Q: What surface of the target, the bacterial transcriptional repressor NrdR, does this 83-residue minibinder cover?

Target: MRCPFCRSDNDRVIDSRAGDDGASIRRRRECLSCKKRFTTYERFERQFLAVVKKDGEKEPFDRDKIKRGLAKACWKRPVTEDDIEGVITTLETELYGAYESELPSGVLGARLMELLRHLDQVAYVRFASVYREFKDVRDFVDELEPILAESYRSQQGTKSTQSEGAAAPSDLS

Starting binder: GYRELARVLKEIMALMRKIAKENPRLKGDIEDTIEDMIYFDNSIDNLRIIGATVAVIAMKDGGNQELLDLLQRYFNVVIELAQ

Computed backbone of the complex, before any changes:
Amino acid sequence: MRCPFCRSDNDRVIDSRAGDDGASIRRRRECLSCKKRFTTYERFERQFLAVVKKDGEKEPFDRDKIKRGLAKACWKRPVTEDDIEGVITTLETELYGAYESELPSGVLGARLMELLRHLDQVAYVRFASVYREFKDVRDFVDELEPILAESYRSQQGTKSTQSEGAAAPSDLS
Amino acid sequence: GYRELARVLKEIMALMRKIAKENPRLKGDIEDTIEDMIYFDNSIDNLRIIGATVAVIAMKDGGNQELLDLLQRYFNVVIELAQ
């Protein structure tokens, strides 16, 4: 493929790995002209899917927009690019499996919040505040109390949970 | 307006600095949040993200009511600016 650094179309694949759920292939490539290395992702082409907003307006399902929103919510959080890519891939697999051409925006947002909740609790609340347009501190408290209580018990080992039970560890400890 | 936003943010930052002195476990989170308050643009989405992060701090500080009260004032301003 065309090198993003020197634009020569001459490279070799030096490593290939399946994505988180097998829906993509991550390839490490080396440009044979400039010797710089870069990463590409291969996914099968999906059919058009529209997101239907509350007012009936439609916009295309846009994974790059979702990725930017997740990156913003995960700012300064212990969340990797691979974690974010995994969330998006999981979301795509589920939504394209359940919907042929249109999905409600509420379904999209609700599923993203659920995936984020297991990944990073602060990123979840950040995303929820934008997505649900929180207007009252009570909204935050109601979302946070059960999450922080669960995270506190996991860190304390109160139930002898030895694994990192939450997908996204709390920064509290 | 923006004048009230600046006033409330100053009060929130001052209280969070006090919390960091009394609860050093939150110091890193508080310093990161204050940095974001200074460097984020004032888009409504950014103001909501900042508010969410302050709410997490308040809840981790045992449901600090003084900070939650300031946060309510903050969101009242954000809602006004969003209109």
């Amino acid at each position: 493929m065309r090198c993003p650094f020197c634009r020569s179309d001459n490279d070799r694949v030096i490593d290939s790995r399946a994505g988180d759920d097998g829906a993509s292939i991550r390839r490490r490539r080396e440009c044979l002209s400039c010797k710089k290395r870069f990463t590409t992702y291969e996914r099968f082409e999906r059919q058009f899917l529209a997101v239907v907003k509350k007012d009936g307006e439609k916009e295309p399902f846009d994974r790059d927009k979702i990725k930017r929103g997740l990156a913003k919510a995960c700012w300064k959080r212990p969340v990797t690019e691979d974690d974010i890519e995994g969330v998006i891939t999981t979301l795509e697999t589920e939504l394209y499996g359940a919907y042929e051409s249109e999905l409600p925006s509420g379904v999209l947002g609700a599923r993203l919040m659920e995936l984020l909740r297991h990944l990073d609790q602060v990123a979840y609340v950040r995303f929820a505040s934008v997505y649900r347009e929180f207007k009252d501190v009570r909204d935050f408290v109601d979302e946070l109390e059960p999450i922080l209580a669960e995270s506190y018990r996991s860190q304390q080992g109160t139930k002898s949970t030895q694994s990192e039970g939450a997908a996204a560890p709390s920064d509290l400890s | 307006g923006y004048r009230e936003l600046a006033r409330v943010l100053k009060e929130i930052m001052a209280l969070m600095r006090k919390i960091a002195k009394e609860n050093p476990r939150l110091k890193g989170d508080i310093e990161d949040t204050i940095e974001d308050m200074i460097y984020f643009d004032n888009s409504i989405d950014n103001l909501r993200i900042i508010g969410a992060t302050v709410a997490v701090i308040a809840m981790k500080d045992g449901g600090n009511q003084e900070l939650l009260d300031l946060l309510q004032r903050y969101f009242n301003v954000v809602i006004e600016l969003a209109q």

A: It covers a largely hydrophobic helical patch, including NrdR's Val122, Val125, Phe140 and Leu144, along with Arg126 and a loop bearing Trp75 and Lys76. Binder helix 3 makes most of the contacts, supported by helices 2 and 4. All structures and binding effects here are computed, not measured.

Q: In the model, does Leu68Tyr in binder helix 4 tighten or loosen the complex?

A: Neither; the modelled complex is about as tight, so leucine stays. Tyrosine keeps the contact with target Val137 and reaches Val141, but binder Met59 and Leu71 lose contacts there, perhaps cancelling the gain.

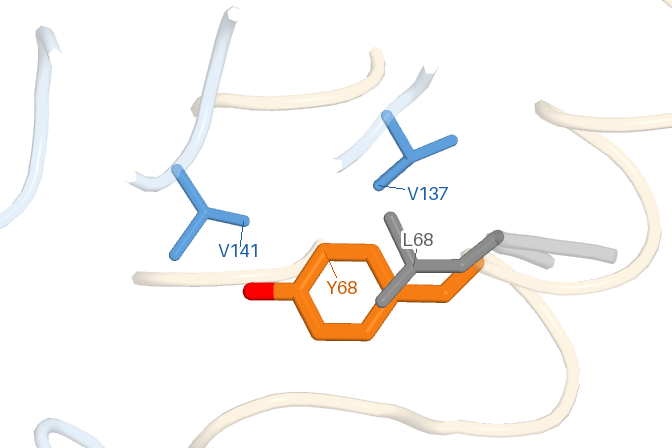
Leu68Tyr, with the old side chain gray, the new one orange, and target Val137 and Val141 blue. Only one of the repeated predictions is pictured each time, with dashes for its possible hydrogen bonds; the description keeps to bonds found in a majority of the models.

Q: Is Ala52Gln, in helix 3, a downgrade from the best design so far?

A: Yes, a large predicted downgrade. Alanine nestles against target Val125, Arg126 and Phe140, whereas the glutamine design cannot be placed reliably. A longer, polar side chain probably does not fit.

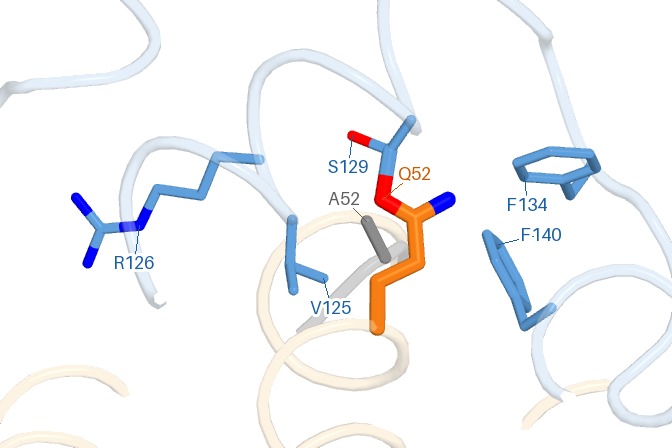
Ala52Gln beside target Val125, Arg126 and Phe140.

Q: By your best estimate, does Asp29Phe in helix 2 strengthen, weaken or preserve binding?

A: It strengthens it greatly, by this estimate, and is carried forward. Aspartate has no stable partner on the target, while phenylalanine rests on target Val122, plausibly extending the hydrophobic interface.

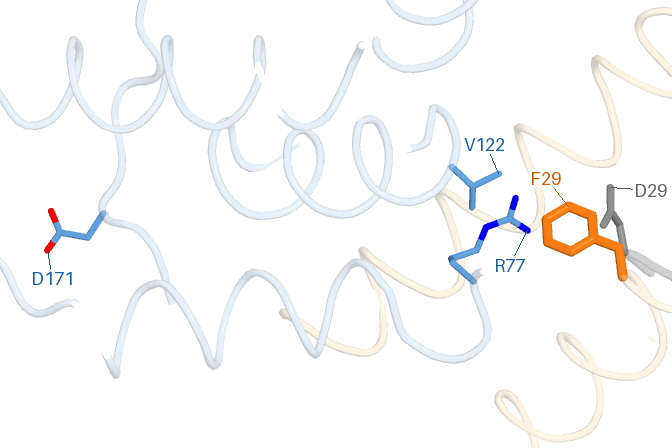
Asp29Phe with target Arg77, Val122 and Asp171.

Q: True or false: with Phe40Ile, Arg48Val and Ala52Leu, binding stays about equal?

A: False; predicted binding is far worse, with no dependable arrangement of the complex. Beforehand, the binder's loop residue Phe40 touches target Trp75, and its Arg48 lies along target Ser129, Val130 and Glu133. Crowding at binder position 52 is plausible, but this design cannot isolate it.

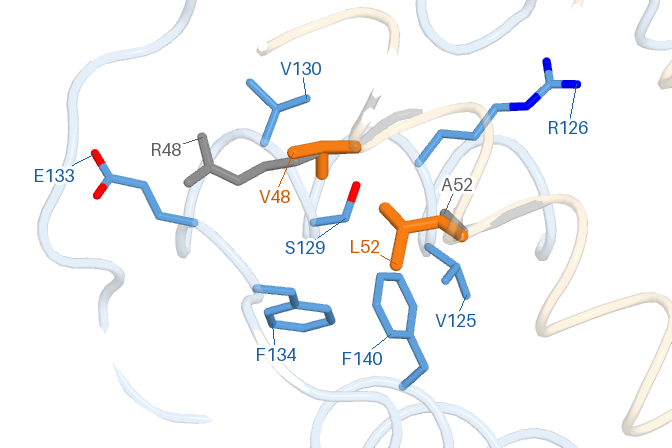
Ala52Leu and Arg48Val overlaid on the earlier pose, near target Val125, Ser129 and Phe140.

Q: Do Thr53Asp, Met59Arg and Phe75Trp together tighten or loosen the modelled complex?

A: They loosen it, in the model. Asp53 turns a hydrogen bond with target Arg126 into a salt bridge, Arg59 trades contact with target Val141 for a salt bridge to Glu145, and binder Trp75 adds a hydrogen bond to target Phe134's backbone. Charge beside a hydrophobic patch, or tryptophan's bulk, may outweigh these additions.

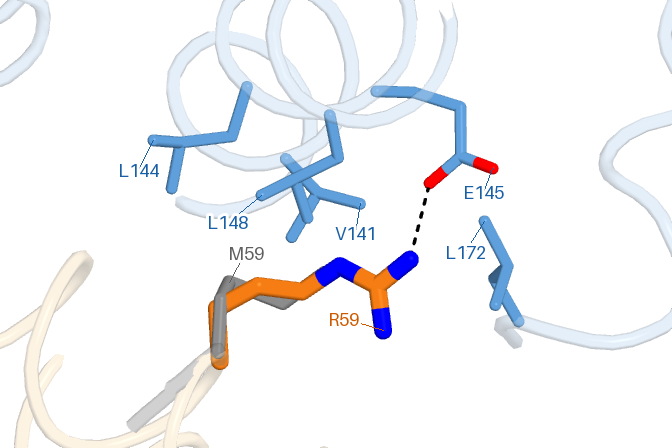
Met59Arg with target Val141, Leu144, Glu145 and Leu148.

Q: Should Arg48Pro be considered a downgrade?

A: Yes, a severe one, as predicted. The backbone hydrogen bond to target Ser129 survives, but contact with Glu133 goes, and binder Asp45 and Ile49 lose target Val130. Proline lacks arginine's reach and may distort helix 3.

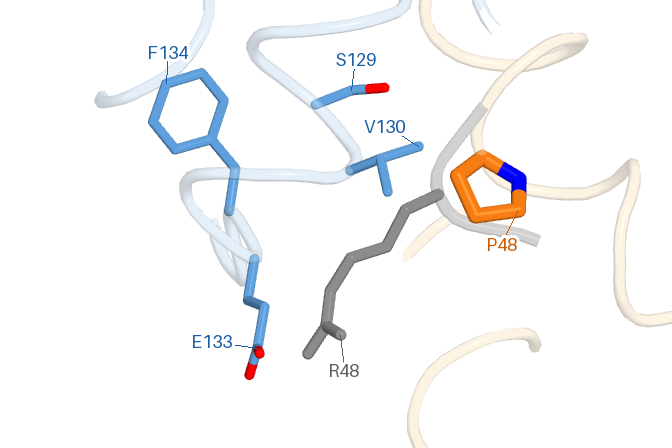
Arg48Pro beside target Ser129, Val130 and Glu133.

Q: Would you expect Phe75Val, in helix 4, to strengthen, weaken or preserve binding?

A: It is expected to strengthen it, and joins the best design so far. Phenylalanine leans on target Phe140, while valine meets Lys135 instead. A smaller side chain may sit more comfortably beside that target loop.

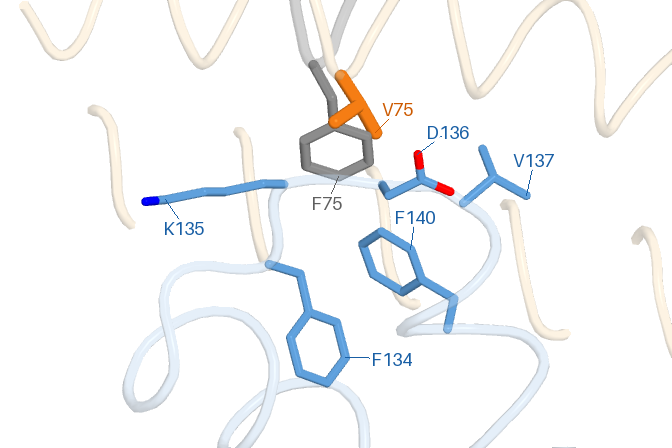
Phe75Val with target Lys135 and Phe140.

Q: Claim: adding Phe40Ile, Ile49Leu and Gly51Trp leaves binding about equal. True or false?

A: True, by prediction, so none is kept. Binder position 40 loses target Trp75, Leu49 retains isoleucine's partners, and Trp51 lies against target Phe140, which glycine only grazes. Loss and gain may offset each other.

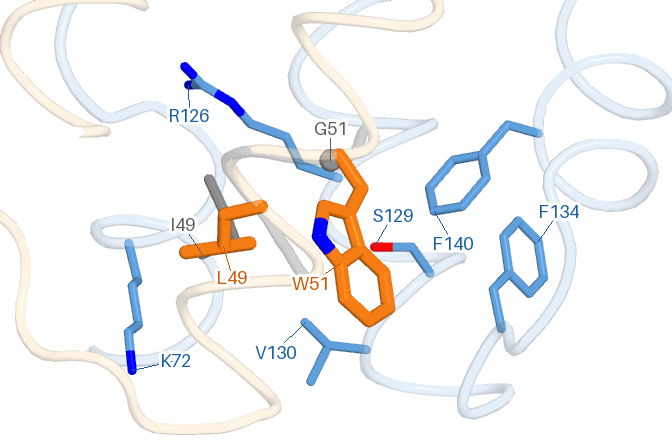
Ile49Leu and Gly51Trp with target Lys72, Arg126, Val130 and Phe140.

Q: Does Gly51Leu alone tighten or loosen the complex?

A: It loosens the modelled complex. Like glycine, leucine at this helix 3 position hardly reaches target Phe140, so the contacts do not explain the decline.

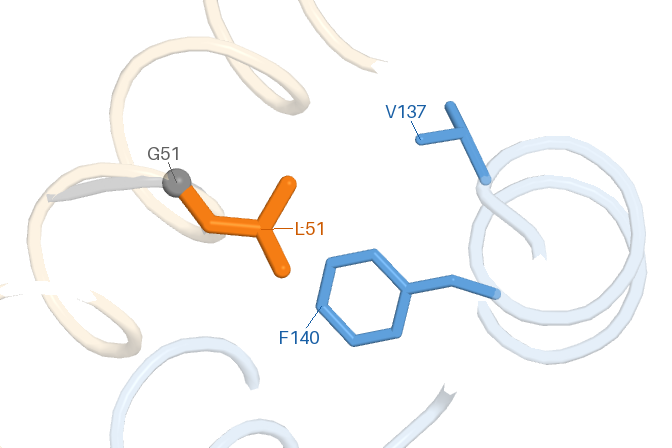
Gly51Leu near target Val137 and Phe140.

Q: Is the helix 3 combination of Thr53Asp, Val56Ile and Lys60Met a downgrade?

A: No, a predicted upgrade, and all three are carried forward. Asp53 again forms a salt bridge with target Arg126. Ile56 adds target Val125 to valine's partners, Val122 and Leu144, and Met60 touches target Leu172 as lysine does, without the charge. Each seems chemically suitable, but none can be credited alone.

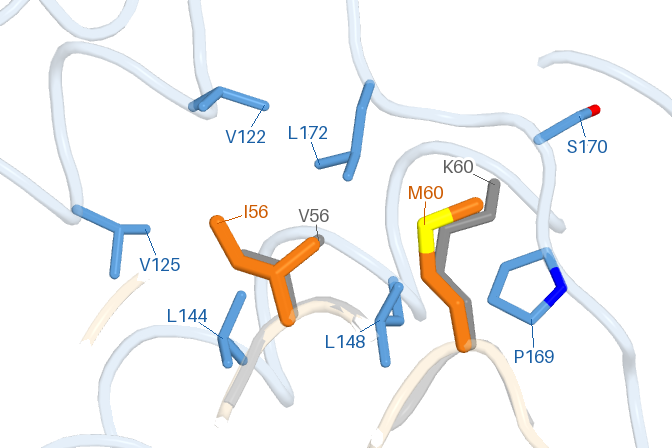
Val56Ile and Lys60Met with target Val122, Val125, Leu144 and Leu172.

Q: What is your estimate for Ala52Leu by itself: stronger, weaker or preserved binding?

A: Far weaker, by this estimate. Alanine's close fit against target Val125, Arg126 and Phe140 gives way to an uncertain placement of the binder. Since hydrophobic leucine fares as badly as polar glutamine, size is the likely problem.

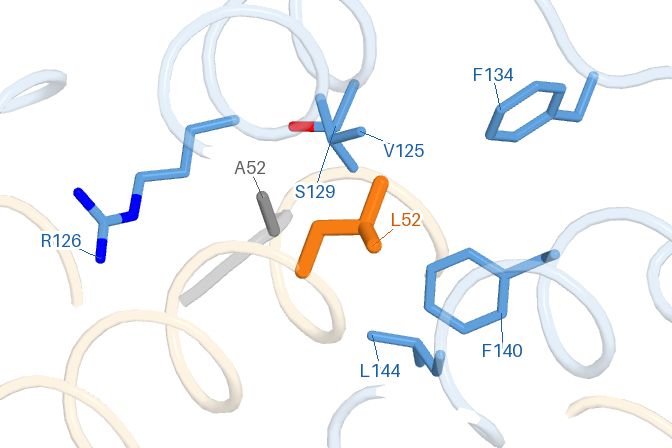
Ala52Leu among target Val125, Arg126 and Phe140.

Q: True or false: a design with Phe40Ile, Ala55Phe and Leu68Val roughly matches the best so far?

A: False; it is predicted to bind far worse. Phe55 spreads beyond alanine's partner, target Phe140, to Val137, Val141 and Leu144, but binder Ala52, Ile56 and Met59 lose contacts, as though the ring props helix 3 away. Ile40 and Val68 only brush target Trp75 and Val137, respectively, so the blame may be shared.

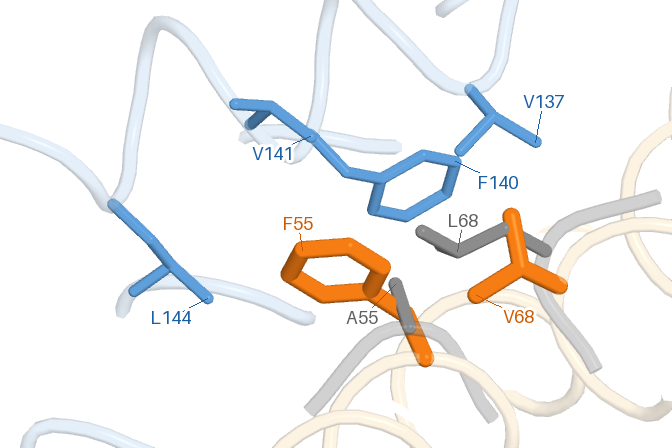
Ala55Phe and Leu68Val with target Val137, Phe140, Val141 and Leu144.

Q: In the model, does Val75Met tighten or loosen the complex?

A: Neither; modelled binding is about the same, and valine stays. Methionine keeps target Lys135 and adds Asp136 and Phe140, so wider contact need not bring an advantage.

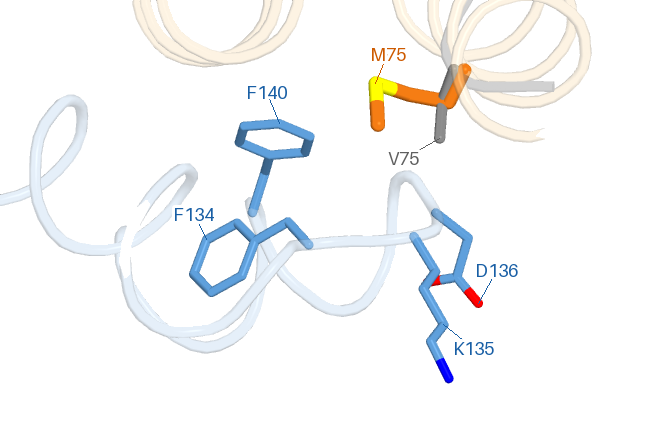
Val75Met beside target Lys135, Asp136 and Phe140.

Q: Do Phe29Leu, Asp36Asn and Ile49Leu amount to a downgrade?

A: Yes, a predicted downgrade. Leu29 lets go of target Val122, and neutral Asn36 loses aspartate's hydrogen bond to target Trp75 and salt bridge to Lys76, although binder Asp32 picks up the latter. Leu49 keeps the same partners, making the other two replacements likelier causes.

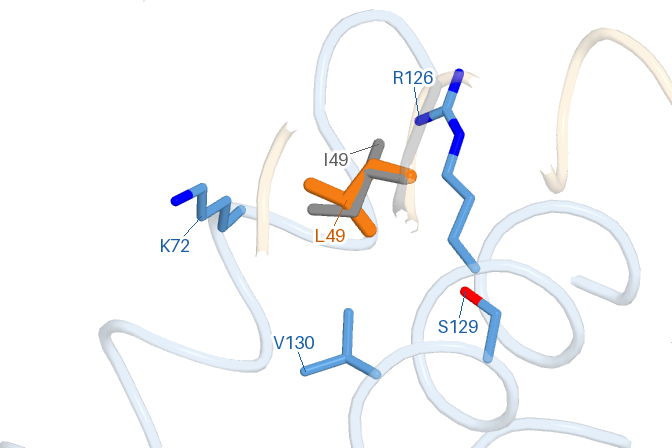
Ile49Leu with target Lys72, Arg126 and Val130.

Q: Would Arg48Lys, Ile49Trp and Met59Leu strengthen, weaken or preserve binding?

A: They weaken it sharply, by this estimate. Lys48 loses target Glu133, and Trp49 leaves target Lys72 and Val130 for Trp75, while Leu59 retains methionine's partners. Disruption early in helix 3 seems likely, though the effects are not separated.

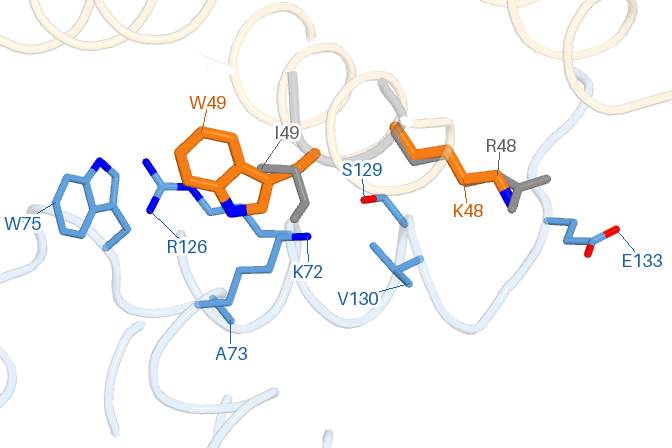
Ile49Trp and Arg48Lys with target Lys72, Trp75, Val130 and Glu133.

Q: Claim: the Asp36Glu design and the best so far bind about equally. True or false?

A: True, about equally in the prediction, so aspartate stays. Glutamate gives up the hydrogen bond to target Trp75 and pairs with Arg126 instead of Lys76, which binder Asp32 takes over. The acidic side of helix 2 seems able to redistribute its salt bridges.

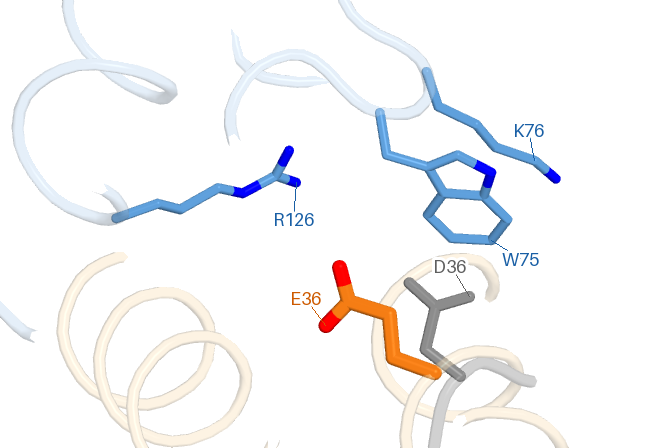
Asp36Glu with target Trp75, Lys76 and Arg126.

Q: Which design is best overall?

A: The one carrying Asp29Phe, Thr53Asp, Val56Ile, Lys60Met and Phe75Val. It has a confidently modelled interface and is predicted to bind far better than the start.

Its sequence: GYRELARVLKEIMALMRKIAKENPRLKGFIEDTIEDMIYFDNSIDNLRIIGADVAIIAMMDGGNQELLDLLQRYVNVVIELAQ

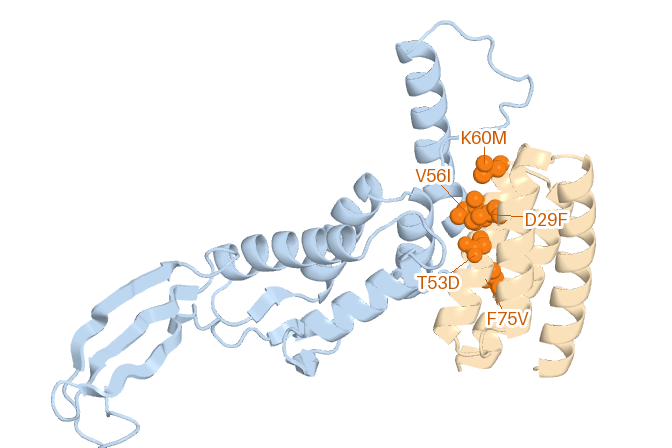
The whole final complex, with the target pale blue, the binder pale orange and side chains that differ from the start as orange spheres.

Q: What does this target want from a binder?

A: The predictions favor a closely seated helix 3, with small alanine at position 52, probably also at 55, against target Phe140. Around these they favor medium hydrophobic side chains at binder positions 49, 56, 59 and 60, and arginine at 48. On the supporting helices, they favor phenylalanine at 29, reaching target Val122, and valine or methionine over phenylalanine at 75. Acidic residues at binder positions 36 and 53 appear to suit target Lys76 and Arg126, though that evidence comes mostly from combined replacements.

They argue against larger residues at binder position 52, proline at 48 and leucine at 51, and, less certainly, against big rings at 49 or 55 and arginine at 59.